Nanobody variants against a sponge glutathione S-transferase

The starting design was a nanobody (VHH) modelled against glutathione S-transferase 1-like from Dysidea avara. All structures and outcomes here came from computational prediction, not laboratory measurement.

Target sequence: MASYRLYYYDVRGRAENIRLLFAQAGVKYEDIRFGKEEWTAKYKSEASFGRCPFLVVDGTTKISGSANIIRYLGEKFGMAGKDEIGNALLGGTSDYLDDLIAHLTTLFFASDEEKVKLAAEFKEKTVPQMFPVLQKHVKDGHFIGSNGKLSWLDIHAFNLINDISKRFCVNLADYPELKKLVDEVGSLPNIKKWIETRPKTDA

Starting design: QVQLVESGGGLVQAGGSLRLSCAASGISLSNAILAWYRQDPGKQRALVARILGSNTTDYDDSVKGRFTISRDNAKNTVHLQMNSLKPEDTAVYYCNAIDEDDMEQYWGQGTQVTVSS

Modelled complex:
Amino acid sequence: MASYRLYYYDVRGRAENIRLLFAQAGVKYEDIRFGKEEWTAKYKSEASFGRCPFLVVDGTTKISGSANIIRYLGEKFGMAGKDEIGNALLGGTSDYLDDLIAHLTTLFFASDEEKVKLAAEFKEKTVPQMFPVLQKHVKDGHFIGSNGKLSWLDIHAFNLINDISKRFCVNLADYPELKKLVDEVGSLPNIKKWIETRPKTDA
Amino acid sequence: QVQLVESGGGLVQAGGSLRLSCAASGISLSNAILAWYRQDPGKQRALVARILGSNTTDYDDSVKGRFTISRDNAKNTVHLQMNSLKPEDTAVYYCNAIDEDDMEQYWGQGTQVTVSS
């Protein structure tokens, strides 16, 4: 039985998709949460390329990158593409989501005054531009590539879209295929339990 | 110690061009979110252009088609090509980098751009 230690800041951030995947899989792991001082003093030098989140497998193998880690675990836990082409389709859609995440990162660091403008632009321009594109890759509540089965990308996107919908008051009824995905993932017993019991953080 | 240093500002006539450069030390720009902001006297900094790790770009509406942001990972620099300059483009321009892994945001000292009519 493999051992897993996930290292990230004490926030949802770029590690929460991975935590949700572990919860859905019912796989035990250590959820190591650090502060900025601990990162600088200790964990940055232990991480491959000085990057977080990172996952330590069996105490020796270090895997870095939020999307890379969740894809690896998704493939290992049977929540991946139908085949090699299916996995490539999921990966390409995940790359598109990286741009959406970068917009949120800019907002996280913005001053209070700049946040007002950037948040309005995100809701009124970025979301209406990106969500329709993303929605074209969803069929019957799942991203294309998994043959109608739950995948790591469904969980990854759920984490992101559910947060966006709540933070920016985006009406997911305007994006019915995305809404179907978000509602279905959010209703999974293990996902729902994690969300109800997880540490409460602002980000 | 992280340092961002802007260059390339100055005085130019309306319709002219300038190329702003920002050189980084102490941080790799290859995975950073990079941006140029402007600050008008008495106002807050405002986003002008942004380039993501994917090299996807994003521009304020007032500069679309005239300004181009780019990065050079080999030289560890980010640039703003400013064409068809207008007097209203006059401002101090700041280089900005966000390092998601360190959870840090960095600013340059700013460079003055002045566009005469």
């Amino acid at each position: 039985m493999a051992s897993y230690r996930l290292y990230y800041y004490d926030v949802r951030g770029r590690a929460e998709n991975i935590r949700l995947l572990f919860a859905q899989a019912g796989v035990k792991y250590e959820d190591i949460r650090f502060g900025k001082e601990e990162w600088t003093a200790k964990y940055k030098s232990e991480a491959s390329f000085g990057r977080c989140p990172f996952l330590v497998v069996d105490g020796t193998t270090k895997i870095s990158g939020s999307a890379n880690i969740i894809r690896y675990l998704g493939e290992k836990f049977g929540m991946a593409g139908k085949d090699e082409i299916g996995n490539a389709l999921l990966g390409g859609t995940s790359d598109y989501l990286d741009d959406l995440i970068a917009h949120l990162t800019t907002l996280f660091f913005a001053s209070d005054e700049e946040k007002v403008k950037l948040a309005a632009e995100f809701k009124e321009k970025t979301v209406p531009q990106m969500f329709p594109v993303l929605q074209k890759h969803v069929k019957d509540g799942h991203f294309i590539g998994s043959n109608g089965k739950l995948s790591w990308l469904d969980i990854h996107a759920f984490n992101l879209i559910n947060d966006i919908s709540k933070r920016f008051c985006v009406n997911l009824a305007d994006y019915p295929e995305l809404k179907k995905l978000v509602d279905e993932v959010g209703s999974l017993p293990n996902i729902k339990k994690w969300i109800e019991t997880r540490p409460k953080t602002d980000a | 110690q992280v340092q961002l240093v802007e260059s390339g500002g100055g005085l130019v006539q309306a319709g002219g061009s300038l190329r702003l450069s920002c050189a980084a030390s102490g941080i790799s720009l290859s995975n950073a979110i990079l941006a140029w902001y402007r600050q008008d006297p008495g106002k807050q900094r405002a986003l002008v252009a942004r380039i993501l790790g994917s090299n996807t770009t994003d521009y304020d509406d007032s500069v679309k088609g005239r300004f181009t942001i780019s990065r050079d990972n080999a030289k560890n620099t980010v640039h703003l090509q400013m064409n068809s300059l207008k007097p209203e483009d006059t401002a101090v321009y700041y280089c900005n980098a966000i390092d998601e892994d360190d959870m840090e945001q960095y600013w340059g000292q700013g460079t003055q751009v002045t566009v005469s009519s």

Residues are numbered sequentially along each chain, not by an antibody scheme. The binder's CDR3 lay among target Y9, R14, K36, W39, K44, R51, C52, F108 and F109. Binder I33 and CDR2 faced the helical stretch from target D99 to T106, and the framework reached target E113, E114, K117 and K125. Mutations are always in the binder, and each variant was made from the best design so far, called the reference.

1. N31->I + L52->Q. N31 in CDR1 had rested against target R51, and L52 in CDR2 against target D99 and A102. The predicted interaction kept the strength of the reference, and neither mutation was retained. I31 still met R51, while Q52 traded packing for a hydrogen bond to D99, possibly an even exchange.

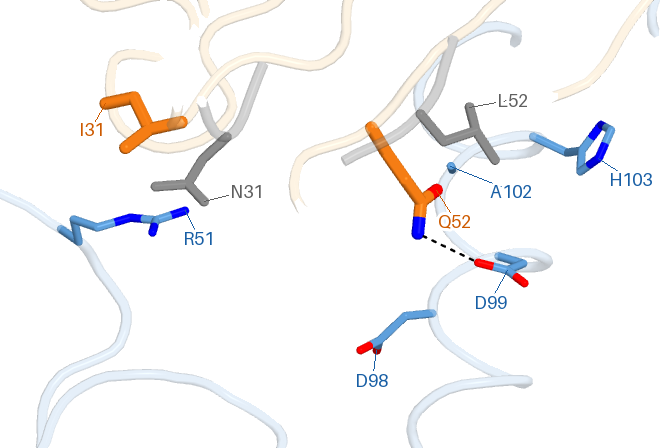
N31->I and L52->Q near target R51, D99 and A102, with old side chains gray, new ones orange and target residues blue. Here and below, any dashes link polar atoms that lie close in one sampled model; the description keeps to bonds found in a majority of the models.

2. D58->A. This CDR2 aspartate had only grazed target H103. The variant matched the reference in prediction and was set aside. A58 made no lasting contact, and binder R50 lost its hydrogen bonds to target H103 and T106, suggesting that neither these bonds nor the acid mattered much.

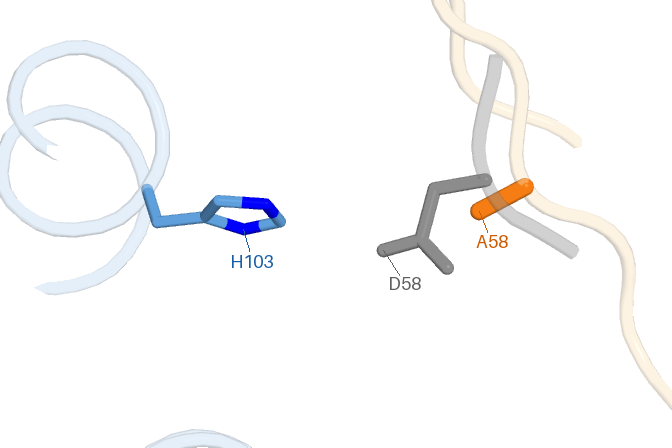
D58->A beside target H103.

3. L52->F + D101->S. L52 had touched target D99 and A102. D101 in CDR3 had formed salt bridges with target R14 and R51 and backbone-mediated hydrogen bonds with Y9, W39 and C52. The pair was expected to improve binding and became the reference. F52 lay across A102, H103 and T106, while S101 gave up the salt bridges but kept the hydrogen bonds. The broad ring may have covered the helix better, or serine may have fitted more easily; the two effects were not separated.

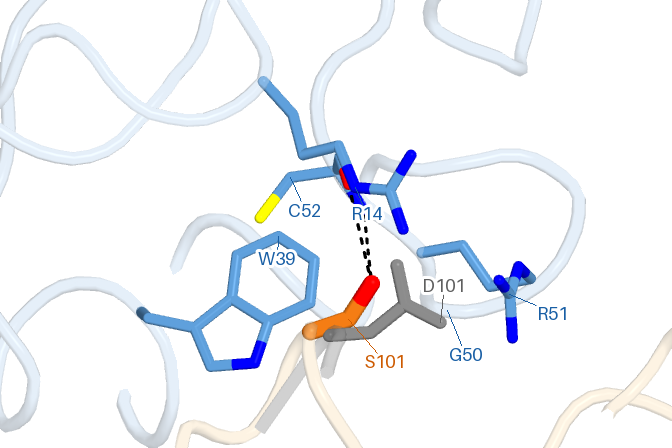
D101->S among target R14, W39, R51 and C52.

4. N31->Y + Q105->N. N31 had contacted target R51, and Q105 in CDR3 had lain against target F109 and hydrogen-bonded to its backbone. Predicted affinity was unchanged, so the reference stood. Both new residues reproduced the old contacts, the shorter amide apparently still reaching F109.

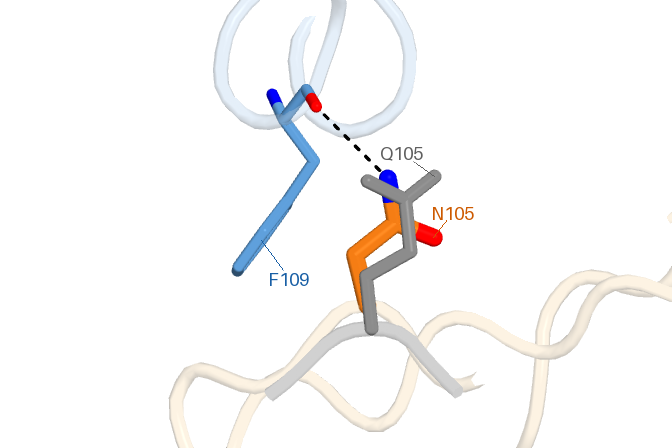
Q105->N next to target F109.

5. S28->D + N31->Y + G53->V + N55->G. Of these CDR1 and CDR2 residues, only N31 had a persistent target contact, with R51. The modelled interaction gained strength over the reference, and all four mutations were carried forward. Y31 stayed on R51, the other three remained out of steady contact, and binder T56 gained a hydrogen bond to target D99. These contacts explained little. A change in loop shape or a more favorable charge near R51 was possible, but no single mutation could be credited.

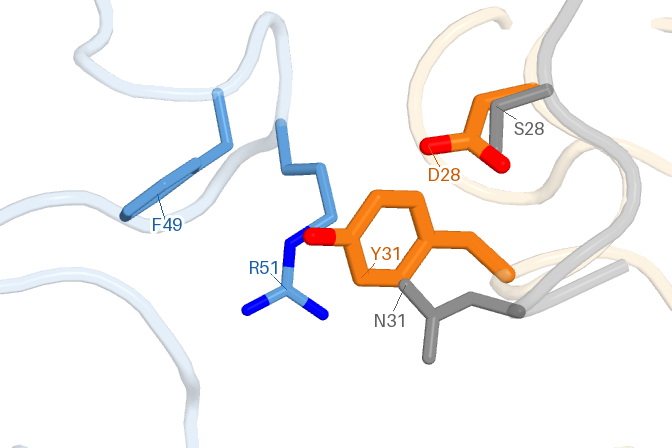
N31->Y and S28->D with target F49 and R51.

6. I33->T + S101->Y. I33 in CDR1 had packed against target A102, T105 and T106. S101 had touched target R51 and hydrogen-bonded with Y9, W39 and C52. The variant underperformed the reference in prediction and was dropped. T33 only brushed T106, and Y101 lost the bond to the C52 backbone. Reduced nonpolar cover on the helix, crowding at 101, or both could have been responsible.

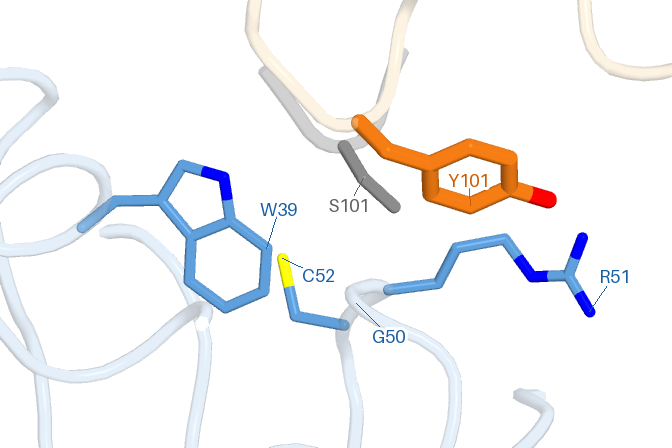
S101->Y among target W39, R51 and C52.

7. S101->V + M103->Y. S101 had bonded with target Y9, W39 and C52, while M103 in CDR3 had nestled against target Y9 and F108, its backbone bonded to K36. The pair was expected to weaken binding greatly and was not kept. V101 retained only contact with R51, Y103 moved to R14 and F109, and binder E100 lost target T105. The branched valine, the rigid ring or both seemed to have unseated CDR3.

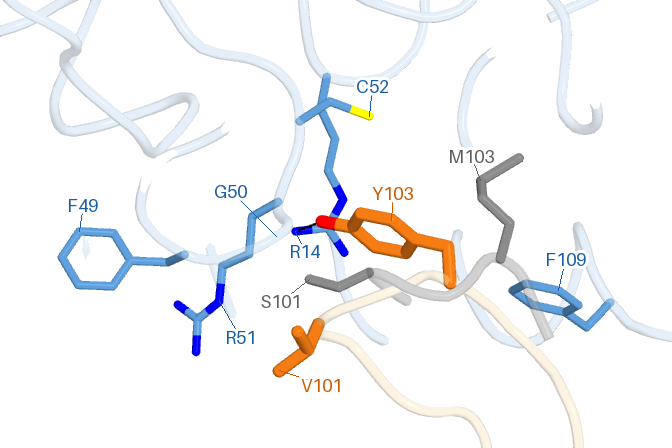
M103->Y and S101->V near target R14, R51, C52 and F109, with the old binder overlaid on the new pose.

8. I33->R + F52->I. Together, I33 and F52 had covered target A102, H103, T105 and T106. Predicted affinity fell sharply, and the reference stayed. The binder could not be placed reliably, so no new contacts could be read. A long, charged arginine would plausibly fit poorly on this patch of small residues, though the loss of the ring may also have contributed.

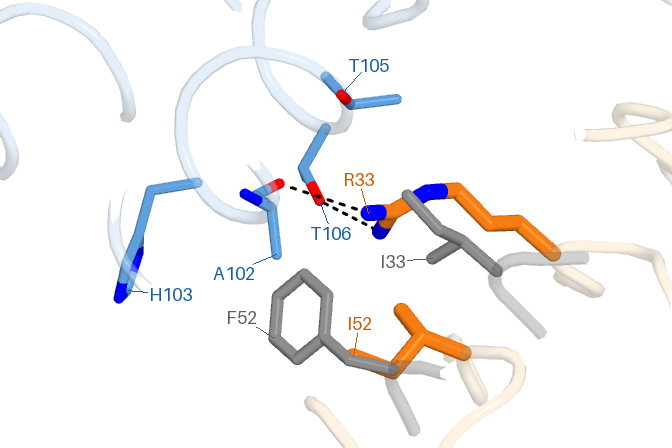
I33->R and F52->I by target A102, H103, T105 and T106.

9. Y31->Q + D102->I + M103->W + Q105->L. Y31 had touched target R51, and D102 in CDR3 had a hydrogen bond to target W39 and a salt bridge with K44. M103 had met target Y9, K36 and F108, and Q105 had met F109. The computed interaction lost much of its strength, and the set was discarded. Q31 stayed on R51 and W103 spread onto T105 and F109, but I102 lost both of the aspartate's polar links and L105 lost the bond to F109. Extra nonpolar contact apparently did not make up for them.

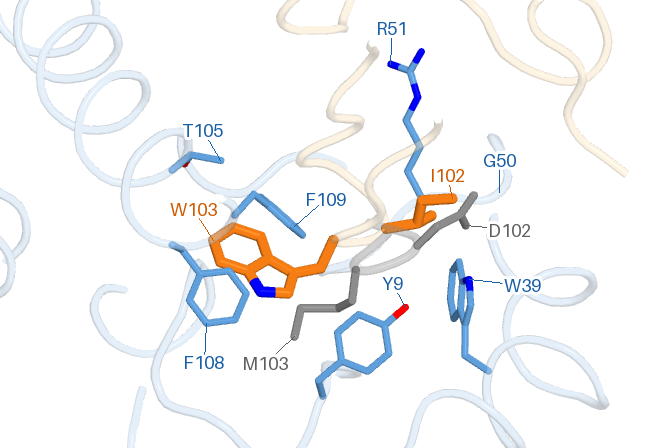
M103->W and D102->I among target Y9, W39, F108 and F109.

10. D58->V. D58 had made only marginal contact with target H103. The variant outperformed the reference in prediction and replaced it. V58 was just as marginal, but binder F52 shifted from target T106 to D99, and binder T56 packed against D99 too. Since alanine had made no difference in an earlier background, removing the charge was probably not the whole reason. Valine, which favors strands, may have helped position CDR2.

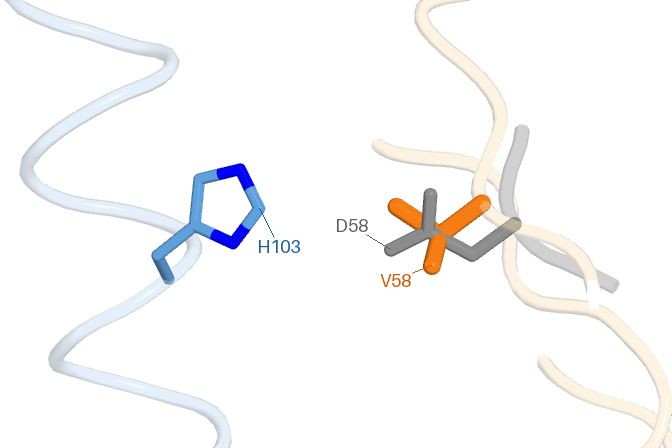
D58->V beside target H103.

11. Y31->G. The tyrosine had leaned on target R51. Its removal was expected to leave binding as it was, and the reference kept Y31. G31 scarcely reached R51, which gained a salt bridge with binder D28 and a hydrogen bond with binder S30 while losing a salt bridge with binder D99. The arginine seemed able to switch partners at little cost.

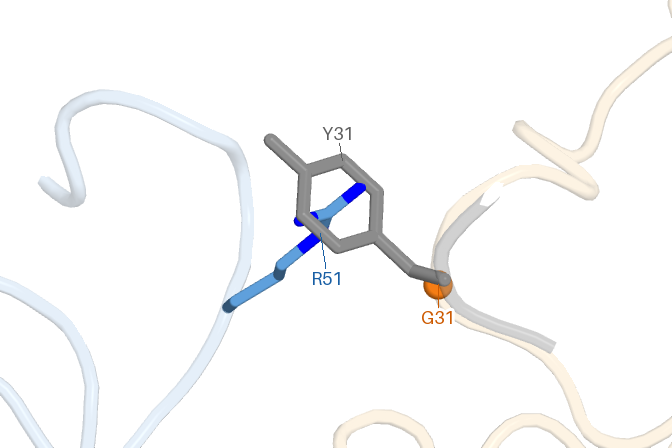
Y31->G next to target R51.

12. D102->Y + M103->Y. D102 had held target W39 and K44, and M103 had contacted target Y9, K36 and F108. Predicted affinity was greatly reduced, and neither mutation was kept. Y103 remained among the same neighbors, but Y102 found no stable partner, and binder F52 and T56 lost target D99. The missing aspartate was a likely cause, though the pair did not isolate it.

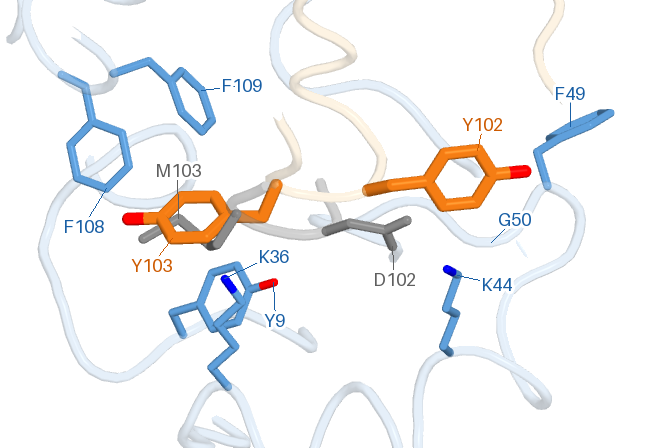
D102->Y and M103->Y near target Y9, K36, K44 and F108.

13. D102->F. The aspartate had linked CDR3 to target W39 and K44. The modelled interaction was far weaker than that of the reference, which stood. F102 lay against K44 and bonded to Y9 through its backbone, but both original links vanished, as did the bond from binder S101 to target C52. This single mutation suggested that the site needed a compact carboxylate, which can both accept a hydrogen bond from tryptophan and pair with lysine.

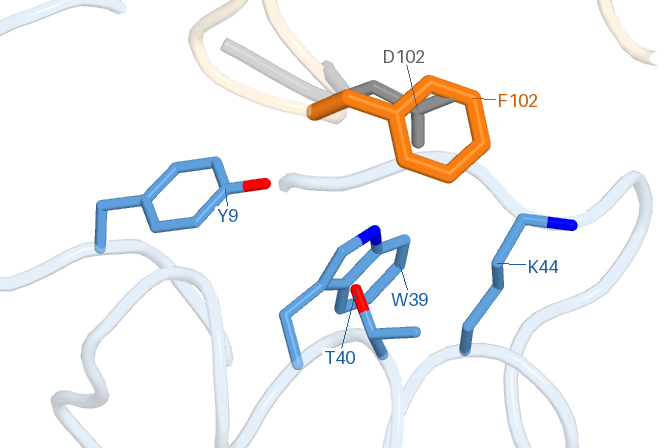
D102->F among target Y9, W39 and K44.

14. Y31->I + I98->S + S101->N + D102->A. Y31 had touched target R51, and I98 in CDR3 had touched target F109. S101 had bonded with target Y9, W39, R51 and C52, and D102 with W39 and K44. The set fell far below the reference in prediction and was dropped. No dependable binding arrangement emerged. Changing three CDR3 contacts at once probably left the loop poorly anchored, but their shares were unknown.

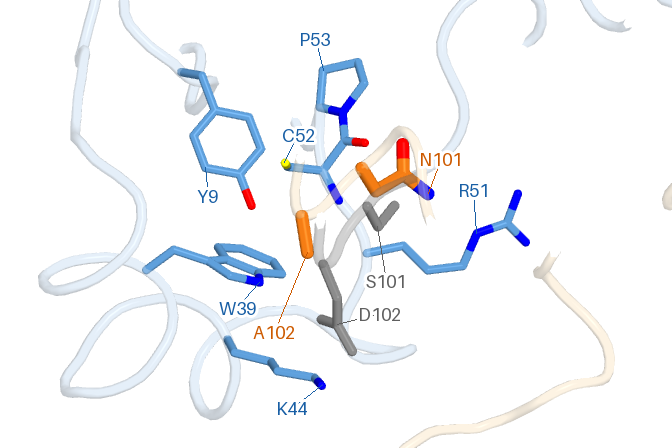
S101->N and D102->A near target W39, K44, R51 and C52.

15. T56->N + D102->Y. T56 in CDR2 had packed against and hydrogen-bonded to target D99, while D102 had engaged target W39 and K44. The pair was expected to weaken binding severely and was not retained. N56 kept the hydrogen bond, but Y102 had no consistent contact, and binder S101 lost target W39 and C52. As in variant 13, replacing D102 appeared to disturb its neighbor too.

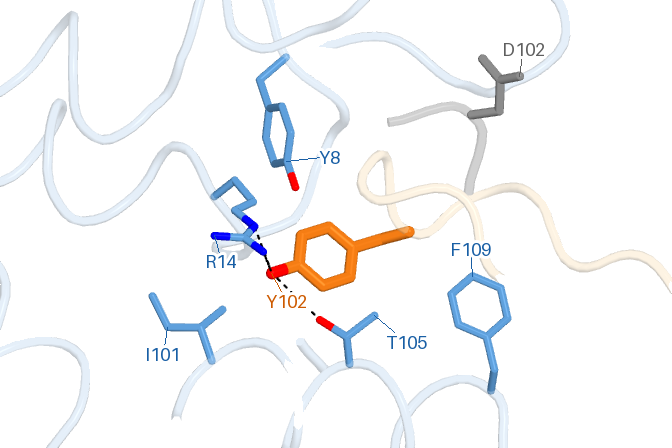
D102->Y with target R14, T105 and F109, the old binder overlaid on the new pose.

The best design was variant 10, carrying S28->D + N31->Y + L52->F + G53->V + N55->G + D58->V + D101->S. Its interface was modelled confidently, and it was predicted to bind far better than the start.

Final design: QVQLVESGGGLVQAGGSLRLSCAASGIDLSYAILAWYRQDPGKQRALVARIFVSGTTVYDDSVKGRFTISRDNAKNTVHLQMNSLKPEDTAVYYCNAIDESDMEQYWGQGTQVTVSS

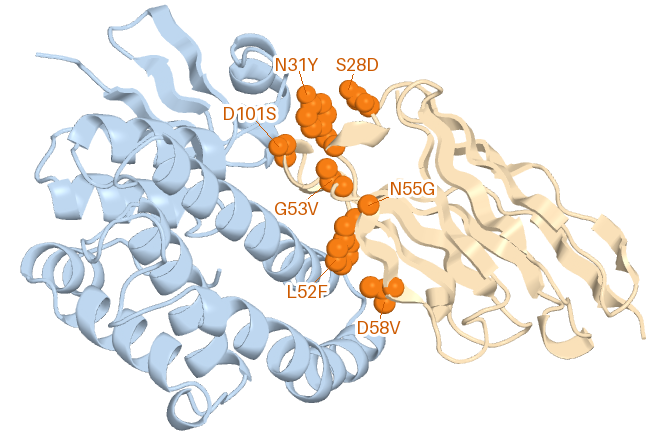
The final complex, target pale blue and binder pale orange, with side chains that differ from the start as orange spheres.

The predictions favored a compact, acidic CDR3. The clearest preference was for binder D102 against target W39 and K44: every variant replacing it, always with a nonpolar or aromatic residue, fared far worse. The best design also had a small polar S101 by target R51 and C52, and a flexible M103 on target Y9 and F108. Larger residues at either position appeared only in poorer variants, though always with other mutations. Binder E100 and E104 paired with target R14 and K36 but were never varied.

Along the target helix from D99 to T106, the predictions favored nonpolar cover from binder I33 and aromatic F52, with valine at 58 and with S54 and T56 hydrogen-bonding to target D99. Binder position 31 was permissive, and an amide at 105 maintained the bond to the target F109 backbone. The results argued against polar or charged residues at 33, bulk at 101 and, above all, trading the aspartate at 102 for hydrophobic surface.